An aspartate, set in a helix between a hydrophobic stretch and an acidic loop, was the most distinctive residue of the site examined here. The target was a bacterial gamma-glutamylcyclotransferase AIG2-like domain-containing protein, possibly one domain of it, and the binder was a 66-residue helical minibinder. All structures and binding effects were model predictions, and experiments might show otherwise.

Target: MASLIRNRDYIFVYGTLRKDSKNQMYHILARYADFVGVGTFMGKLYNIGEYPGTVPSDNPDDVVRGEVYALRDPNRVLKVLDDYEGCGQDDPSPTEFRRQKVNISLESGRNINAWIYIYNRSTDGLKVIPSGDYTQFIELKQ

Starting binder: MVTEEEKKAVEEQVERLRERRKKYGEKTISKEFVERWFERVKEYGVFDPAILETIKKFIEEFLKEN

This is the structural model for those sequences.
């Protein structure tokens, strides 16, 4: 890490933006961010349909696995991602996802504050992904 | 120019926009909204030209539908 960017914005991705996804938006993230590590968010992971969503949980057994990236150009990249997630400037309220900062427990043992896209709709009737690992979930469906 | 996987990913993104238009209505997710959205996508400067052209193609098909 460069000495002048120690206070960088981080993002935690747990679904279609993860490294193993075939999503074009991952390529944007990979080009404009630096991989930091794998970590977990205290939350429940749901299958929304063609993509997942997570909501926070107070239960430490509820774990969502994902990846943390340090953003090189957060103002530009976050605007791109907000539009992708349907919570950009012109999107109608209430948006399906909401971006907020949360605590992420890195596998390294560090805790880091990172941006995350939180599902902003009712989870009634949605299937929980018990492993909390969307990449594993889509691999098992194959 | 683009891989089939990249094309499918773009198609799915446009399909999400189409589904939102069904949900919120054409007054909210209007042609003007979609056009402004694409202009922002271009202005961000993060997409390769081939990907931008693919996005444009799917948007044009989308906007021709009633």
């Amino acid at each position: 890490m460069a000495s002048l960017i120690r206070n960088r914005d981080y993002i935690f991705v747990y679904g279609t933006l993860r490294k193993d996804s075939k999503n074009q938006m991952y390529h944007i993230l990979a080009r404009y961010a630096d991989f930091v590590g794998v970590g977990t968010f205290m939350g429940k992971l749901y299958n929304i349909g063609e993509y997942p969503g997570t909501v926070p949980s107070d239960n430490p057994d509820d774990v969502v696995r994902g990846e943390v990236y340090a953003l090189r150009d957060p103002n530009r990249v976050l605007k791109v991602l907000d539009d992708y997630e349907g919570c950009g400037q012109d999107d109608p309220s209430p948006t399906e996802f909401r971006r907020q900062k949360v605590n992420i427990s890195l596998e390294s043992g560090r805790n880091i504050n990172a941006w995350i896209y939180i599902y902003n709709r009712s989870t009634d009737g949605l299937k929980v992904i018990p492993s909390g690992d969307y990449t594993q979930f889509i691999e098992l469906k194959q | 120019m683009v891989t089939e996987e990249e094309k499918k990913a773009v198609e799915e993104q446009v399909e999400r926009l189409r589904e939102r238009r069904k949900k919120y209505g054409e007054k909210t997710i209007s042609k003007e909204f979609v056009e402004r959205w694409f202009e922002r996508v271009k202005e961000y400067g993060v997409f390769d030209p081939a990907i931008l052209e693919t996005i444009k193609k799917f948007i044009e098909e989308f906007l021709k539908e009633n």

Each trial mutated the incumbent, the best design up to that point, and was compared with it. The starting binder could not be placed reliably on the target, so its residues had no assignable contacts.

Trial 1 combined Ile29→Glu and Phe47→Tyr, making two binder loop positions more polar. The binder bearing them was predicted to underperform the incumbent. Its placement also remained uncertain, so no contact could explain the loss.

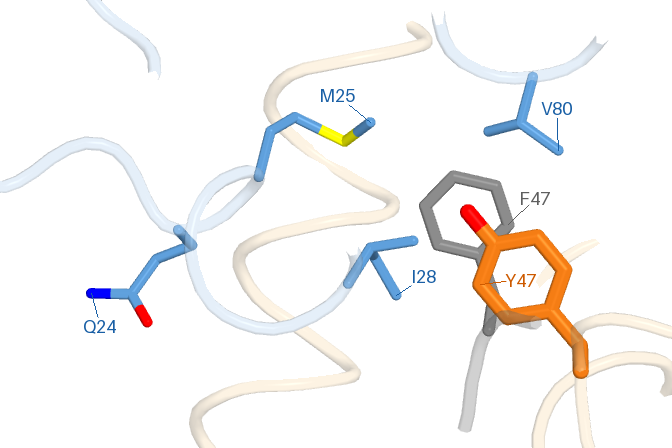
Phe47→Tyr near target Gln24, Met25, Ile28 and Val80, with the old side chain gray, the new one orange and target residues blue. In every panel, a dashed line is a polar contact in that particular model; only those that persist from model to model count as bonds in the text.

Trial 2 introduced Glu6→Pro and Ala9→Ser in the binder's first helix, with Phe47→Val in the loop. Predicted binding deteriorated, and no dependable pose emerged. Proline and serine suit a helix less well than the residues they replaced, which may have contributed.

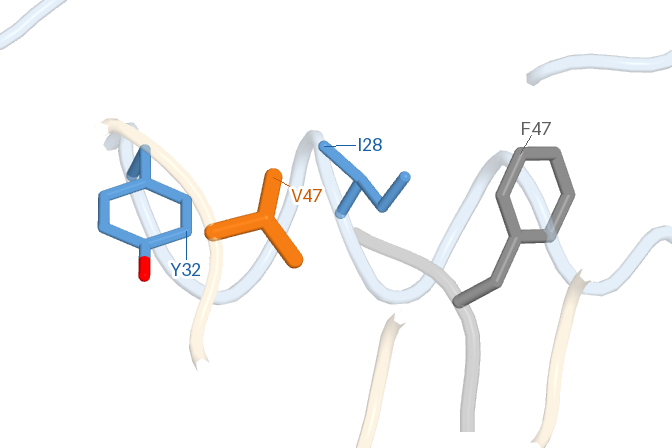
Phe47→Val near target Ile28 and Tyr32, with the old binder superposed on the new pose.

Trial 3 made a single mutation, Leu17→Gln, exchanging a hydrophobic side chain on the first helix for an amide. Modelled binding was worse than the incumbent's. The variant had no settled position from which to infer a cause.

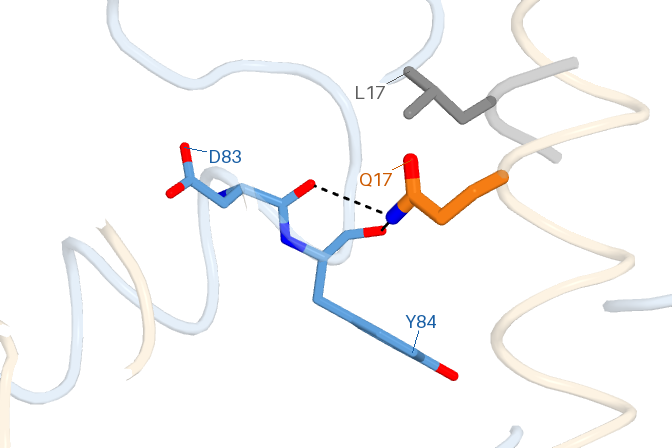
Leu17→Gln near target Asp83 and Tyr84.

Trial 4 replaced an aromatic ring on the same helix with a positive charge, through Tyr24→Arg. Computed affinity decreased. The binding mode was still undefined, leaving the result unexplained.

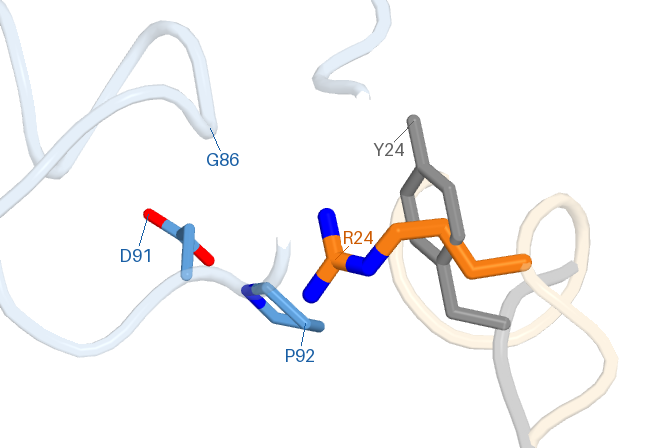
Tyr24→Arg near target Gly86, Asp91 and Pro92, with the old binder superposed on the new pose.

Trial 5 exchanged aromatic residues, with Phe33→Tyr and Tyr44→Trp in the second helix and Phe47→His in the following loop. The variant was expected to bind more weakly than the incumbent. It formed no reliable interface, and the three effects could not be separated.

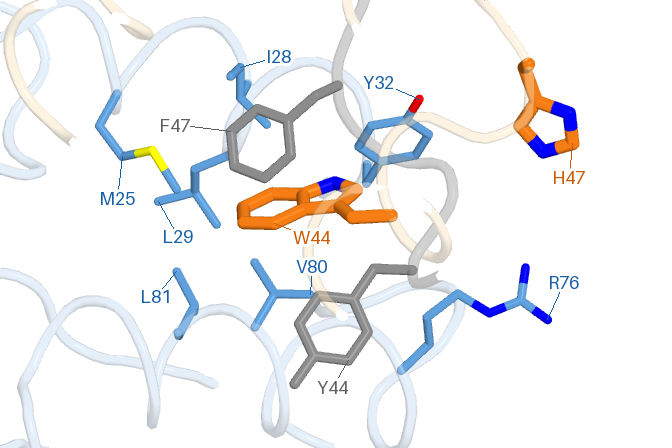
Tyr44→Trp and Phe47→His near target Met25, Ile28, Tyr32, Arg76 and Val80.

Trial 6 installed large rings through Arg20→Phe in the first helix and Phe47→Trp in the loop. The variant was predicted to lose affinity. It too lacked a trustworthy pose, and the starting design remained the incumbent.

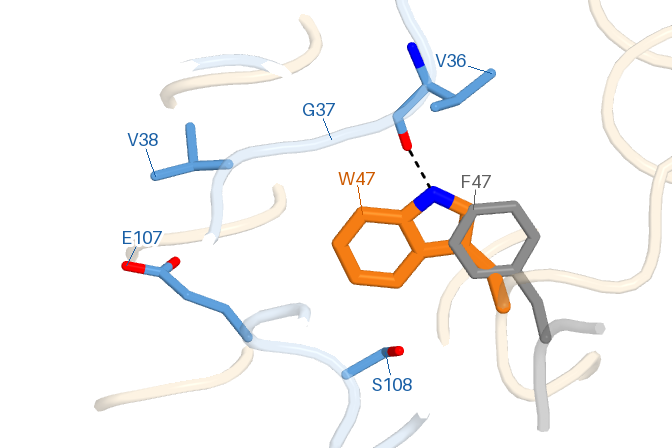
Phe47→Trp near target Val36, Val38 and Glu107, with the old binder superposed on the new pose.

Trial 7 combined Lys8→Gln, Gln13→Leu and Leu17→Gln, all on the first helix and none with a known prior contact. This binder outperformed the incumbent in the prediction and replaced it. A defined interface appeared: binder Gln8 rested against target Gln24, Leu13 packed against target Asp83 and Tyr84, and Gln17 hydrogen-bonded to Asp83. Moving the leucine by one helical turn plausibly put a hydrophobic group beside the tyrosine ring and a hydrogen-bond donor beside the carboxylate. Since Leu17→Gln alone had fared worse, the gain evidently required at least one of its companions.

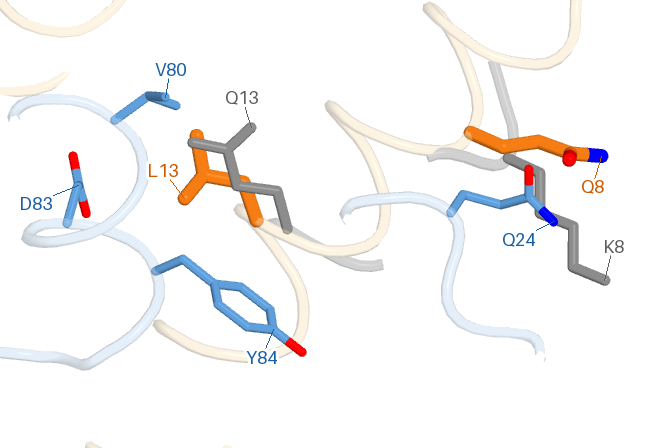
Gln13→Leu and Lys8→Gln near target Gln24, Val80, Asp83 and Tyr84, with the old binder superposed on the new pose.

Trial 8 introduced Leu13→Met and Arg20→Ser. Binder Leu13 had lain against target Asp83 and Tyr84, while Arg20 had hydrogen-bonded to their backbone and touched Gly86. Predicted binding deteriorated sharply, and the defined pose was lost. Serine was probably too short to reach those backbone groups, although the more flexible methionine may have shared responsibility.

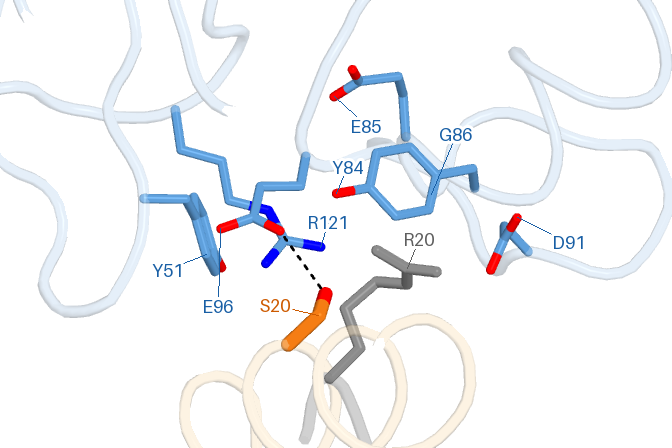
Arg20→Ser near target Tyr84, Glu85, Gly86 and Asp91.

Trial 9 combined Leu13→Met with Tyr24→Asn and Phe47→Trp. Binder Leu13 had contacted target Asp83 and Tyr84, Phe47 had packed against target Ile28 and Val80, and Tyr24 had no persistent partner. Modelled binding was worse than the incumbent's, and the binder could no longer be placed with confidence. Reshaping two hydrophobic contacts at once may have spoiled the fit, but no mutation was isolated.

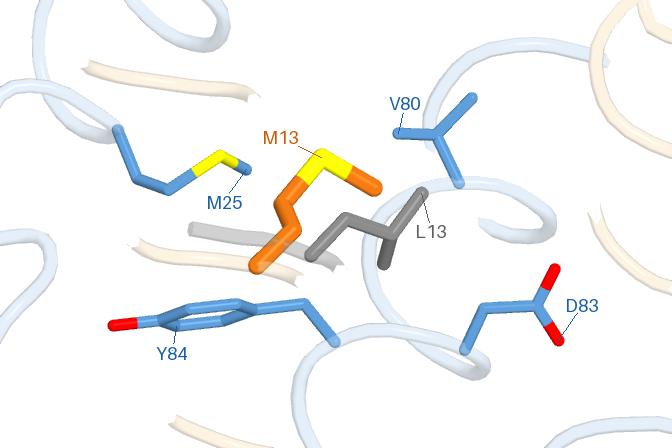
Leu13→Met near target Met25, Val80, Asp83 and Tyr84.

Trial 10 introduced Gln17→Glu and Val46→Ile. Binder Gln17 had hydrogen-bonded to target Asp83, and loop residue Val46 had nestled among target Ile28, Tyr32, Arg76 and Val80. Computed affinity fell by a large margin, and no reliable pose remained. Glutamate replaced a donor with a negative charge beside Asp83, making repulsion a likely cause, though the isoleucine could not be excluded.

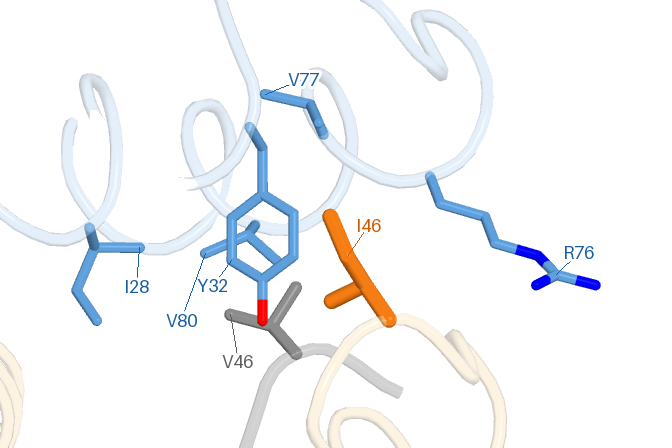
Val46→Ile near target Ile28, Tyr32, Arg76, Val77 and Val80.

Trial 11 paired Glu5→Asp with Phe47→Arg. Binder Glu5 had leaned on target His27, and Phe47 on target Ile28 and Val80. The variant was expected to bind more weakly than the incumbent. Asp5 only grazed target Gln24 and His27, Arg47 found no lasting partner, and the binder shifted. Its Trp37 lost a hydrogen bond to Asp83, and its Arg40 lost bonds to Gln89 and Asp90. New contacts with target Met25, Asp83 and Glu85 apparently did not compensate. A charged side chain probably suited the hydrophobic patch poorly, and the shorter aspartate may have added to the loss.

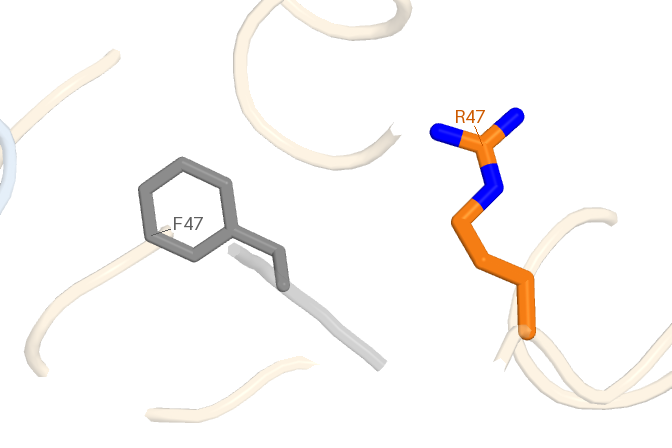
Phe47→Arg, with the old binder superposed on the new pose and no target residue near enough to draw.

Trial 12 introduced Glu5→Gln and Ala9→Gly in the first helix. Binder Glu5 had touched target His27, and Ala9 had packed against target Gln24 and Ile28. The variant was predicted to gain affinity and became the incumbent. Gln5 kept the His27 contact, while Gly9 only brushed target Gln24, Met25 and Ile28. Elsewhere, the backbone of binder Met1 hydrogen-bonded to Arg31, Leu13 reached Val80, and Arg40 formed a salt bridge with Asp83. Arg40 gave up its hydrogen bond to Gln89, and Arg20 its contacts with Gly86 and the Tyr84 backbone. Removing the methyl group may have let the helix settle differently, but neither mutation was tested alone.

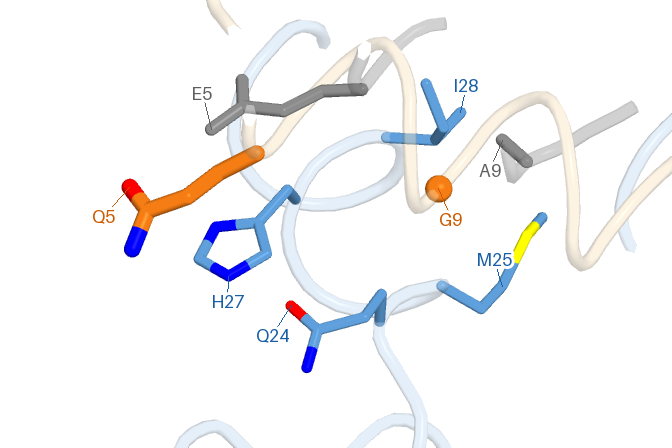
Ala9→Gly and Glu5→Gln near target Gln24, Met25, His27 and Ile28.

Trial 13 tested Val46→Ile alone, where the valine now touched target Tyr32, Arg76 and Val77. Predicted performance resembled that of the incumbent, which was retained. Isoleucine kept these contacts and added Asp73. Binder Arg20 traded a salt bridge with Asp91 for one with Glu96, and Arg40 lost contacts with Asp83 and Asp90. The position appeared to tolerate the extra carbon, pointing to Gln17→Glu as the likelier problem in trial 10.

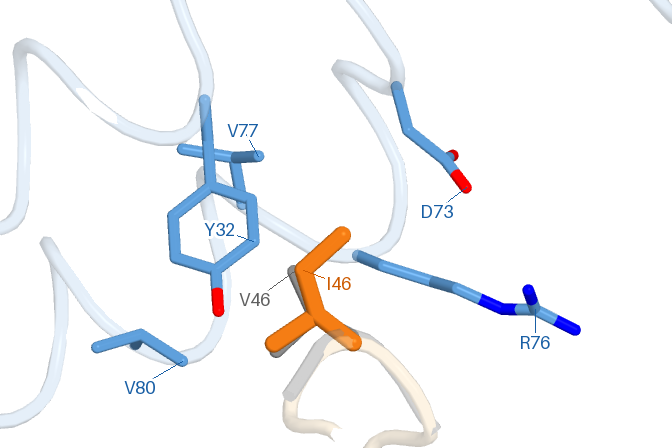
Val46→Ile near target Tyr32, Asp73, Arg76, Val77 and Val80.

Trial 14 combined Arg16→Asp, Arg40→Phe and Ile51→Asn, one on each binder helix. Arg16 had packed against target Tyr84 and hydrogen-bonded to its backbone. Arg40 had formed salt bridges with target Asp83 and Asp90 and touched Gln89, and Ile51 had rested on target Arg31. Predicted binding deteriorated severely, and the pose became indeterminate. Removing two positive charges and adding a negative one probably worked against this acidic surface, although the loss of Ile51 packing could also have mattered.

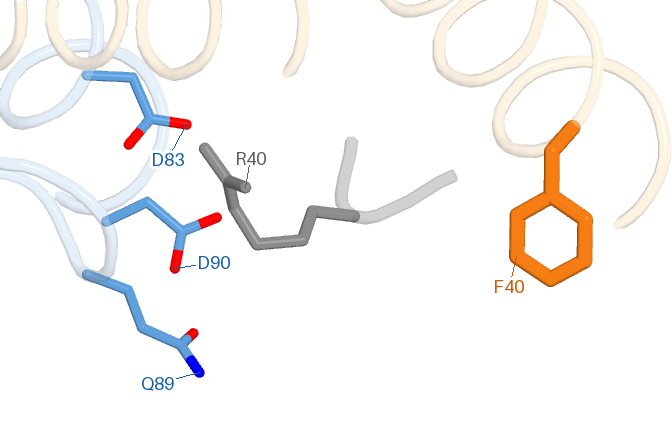
Arg40→Phe near target Asp83, Gln89 and Asp90, with the variant superposed on the earlier design's pose.

Trial 15 introduced Val10→Met and Arg18→Leu in the first helix. Binder Val10 had made only marginal contact with target Ile28, and Arg18 had no stable partner. Modelled binding was better than the incumbent's, and both mutations were carried forward. Met10 packed against Ile28, while Leu18 stayed out of the interface. Binder Arg20 regained Gly86 and the Tyr84 backbone, and Arg21 bonded to the Asp90 backbone. The salt bridges from Arg20 to Asp91 and from Arg40 to Asp83 were lost, as was the bond from Arg16 to the Tyr84 backbone. The longer reach of methionine offered the simplest explanation, though leucine may have helped indirectly.

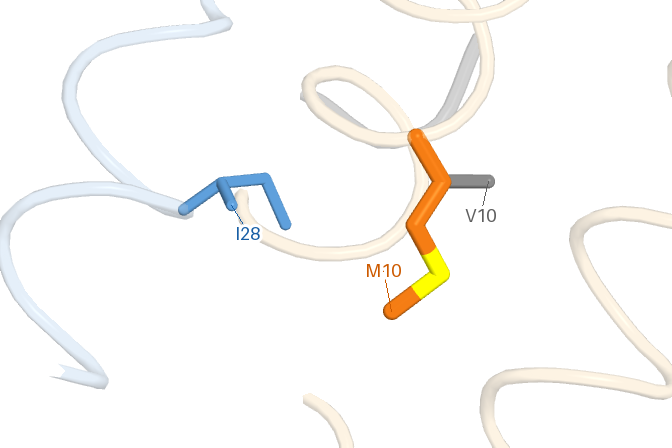
Val10→Met beside target Ile28.

Trial 16 reversed a charge on the first helix with Glu11→Lys, at a position that had no sustained contact with the target. Computed affinity increased, and the variant became the incumbent. Lys11 made no sustained contact either, so the contacts did not explain the gain. A more positive binder might have better complemented the acidic part of the site.

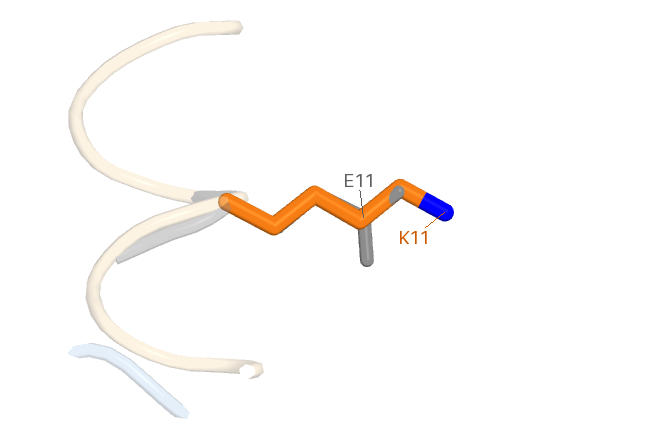
Glu11→Lys, with no target residue near enough to draw.

Trial 17 applied Val46→Ile to this incumbent, in which the valine touched only target Tyr32. The variant was expected to bind on par with the incumbent and was not adopted. Isoleucine reached Arg76 and Val77 as well, suggesting that additional packing at this edge brought little benefit.

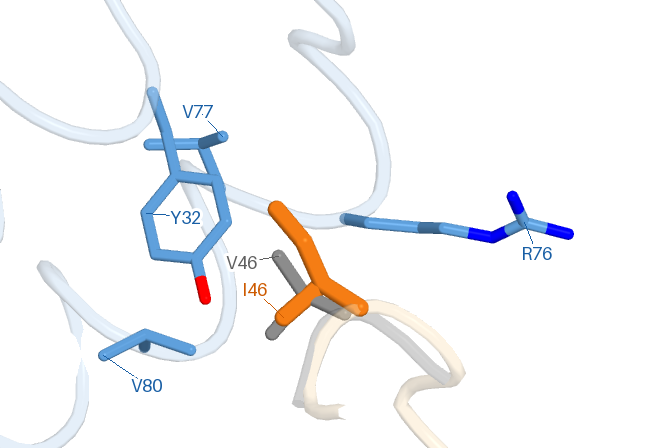
Val46→Ile near target Tyr32, Arg76, Val77 and Val80.

Trial 18 combined Arg21→Ala, Val46→Ile and Asn66→Leu. Binder Arg21 had formed a salt bridge with target Asp91 and a hydrogen bond to the Asp90 backbone. Val46 had touched Tyr32, and the terminal Asn66 had no regular partner. The variant was predicted to lose a great deal of affinity. Neither Ala21 nor Leu66 engaged the target, while Ile46 packed as in trial 17. Binder Arg40 regained its salt bridge with Asp83 but lost its bond to Gln89, and Leu13 and Phe33 lost contact with Val80 and Asp90, respectively. Because Val46→Ile alone had been neutral, removal of the Arg21 link to the acidic loop was the likeliest cause, although Asn66→Leu was not ruled out.

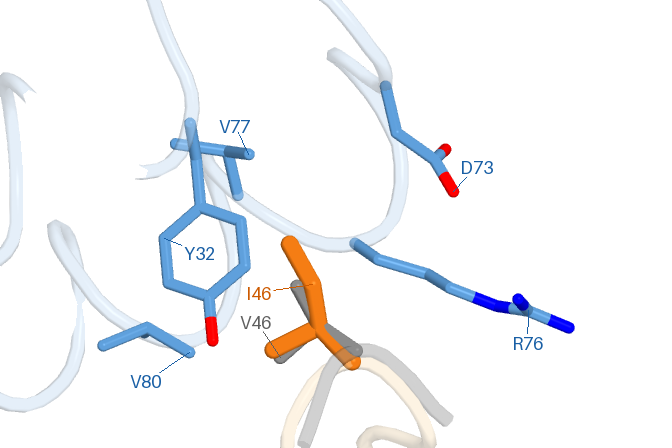
Val46→Ile near target Tyr32, Asp73, Arg76, Val77 and Val80.

The best design overall came from trial 16 and carried Glu5→Gln, Lys8→Gln, Ala9→Gly, Val10→Met, Glu11→Lys, Gln13→Leu, Leu17→Gln and Arg18→Leu, all in the first helix. It was predicted to bind far better than the starting design, through a confidently modelled interface.

Final binder: MVTEQEKQGMKELVERQLERRKKYGEKTISKEFVERWFERVKEYGVFDPAILETIKKFIEEFLKEN

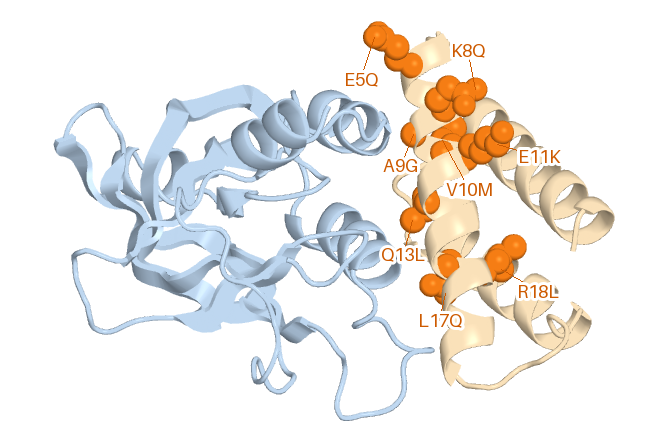
The final complex, with the target pale blue, the binder pale orange and side chains that differ from the start as orange spheres.

The predictions favored a binder with hydrophobic side chains facing the target's helices and basic ones facing its acidic region. Binder Met10 covered target Ile28, Leu13 sat against Met25, Val80 and Tyr84, and Phe47 against Tyr32 and Val80. Position 46 accepted valine or isoleucine. At the rim, binder Gln5, Glu6 and Gln8 met target His27, Arg31 and Gln24, with glycine at position 9 nearby.

Around target Asp83 and the adjoining loop, the predictions favored long hydrogen-bond donors. Binder Trp37 and Tyr44 bonded to Asp83, Arg16 and Arg20 engaged Tyr84 and the neighboring backbone, and Arg21, Tyr24 and Arg40 held the stretch from Gln89 to Asp91. Lysine was preferred over glutamate at position 11 despite making no steady contact.

The predictions disfavored replacing those arginines with short, acidic or aromatic residues, placing a negative charge at position 17, or substituting Leu13 or Phe47. These cautions remain inferences, since each came from variants carrying several mutations.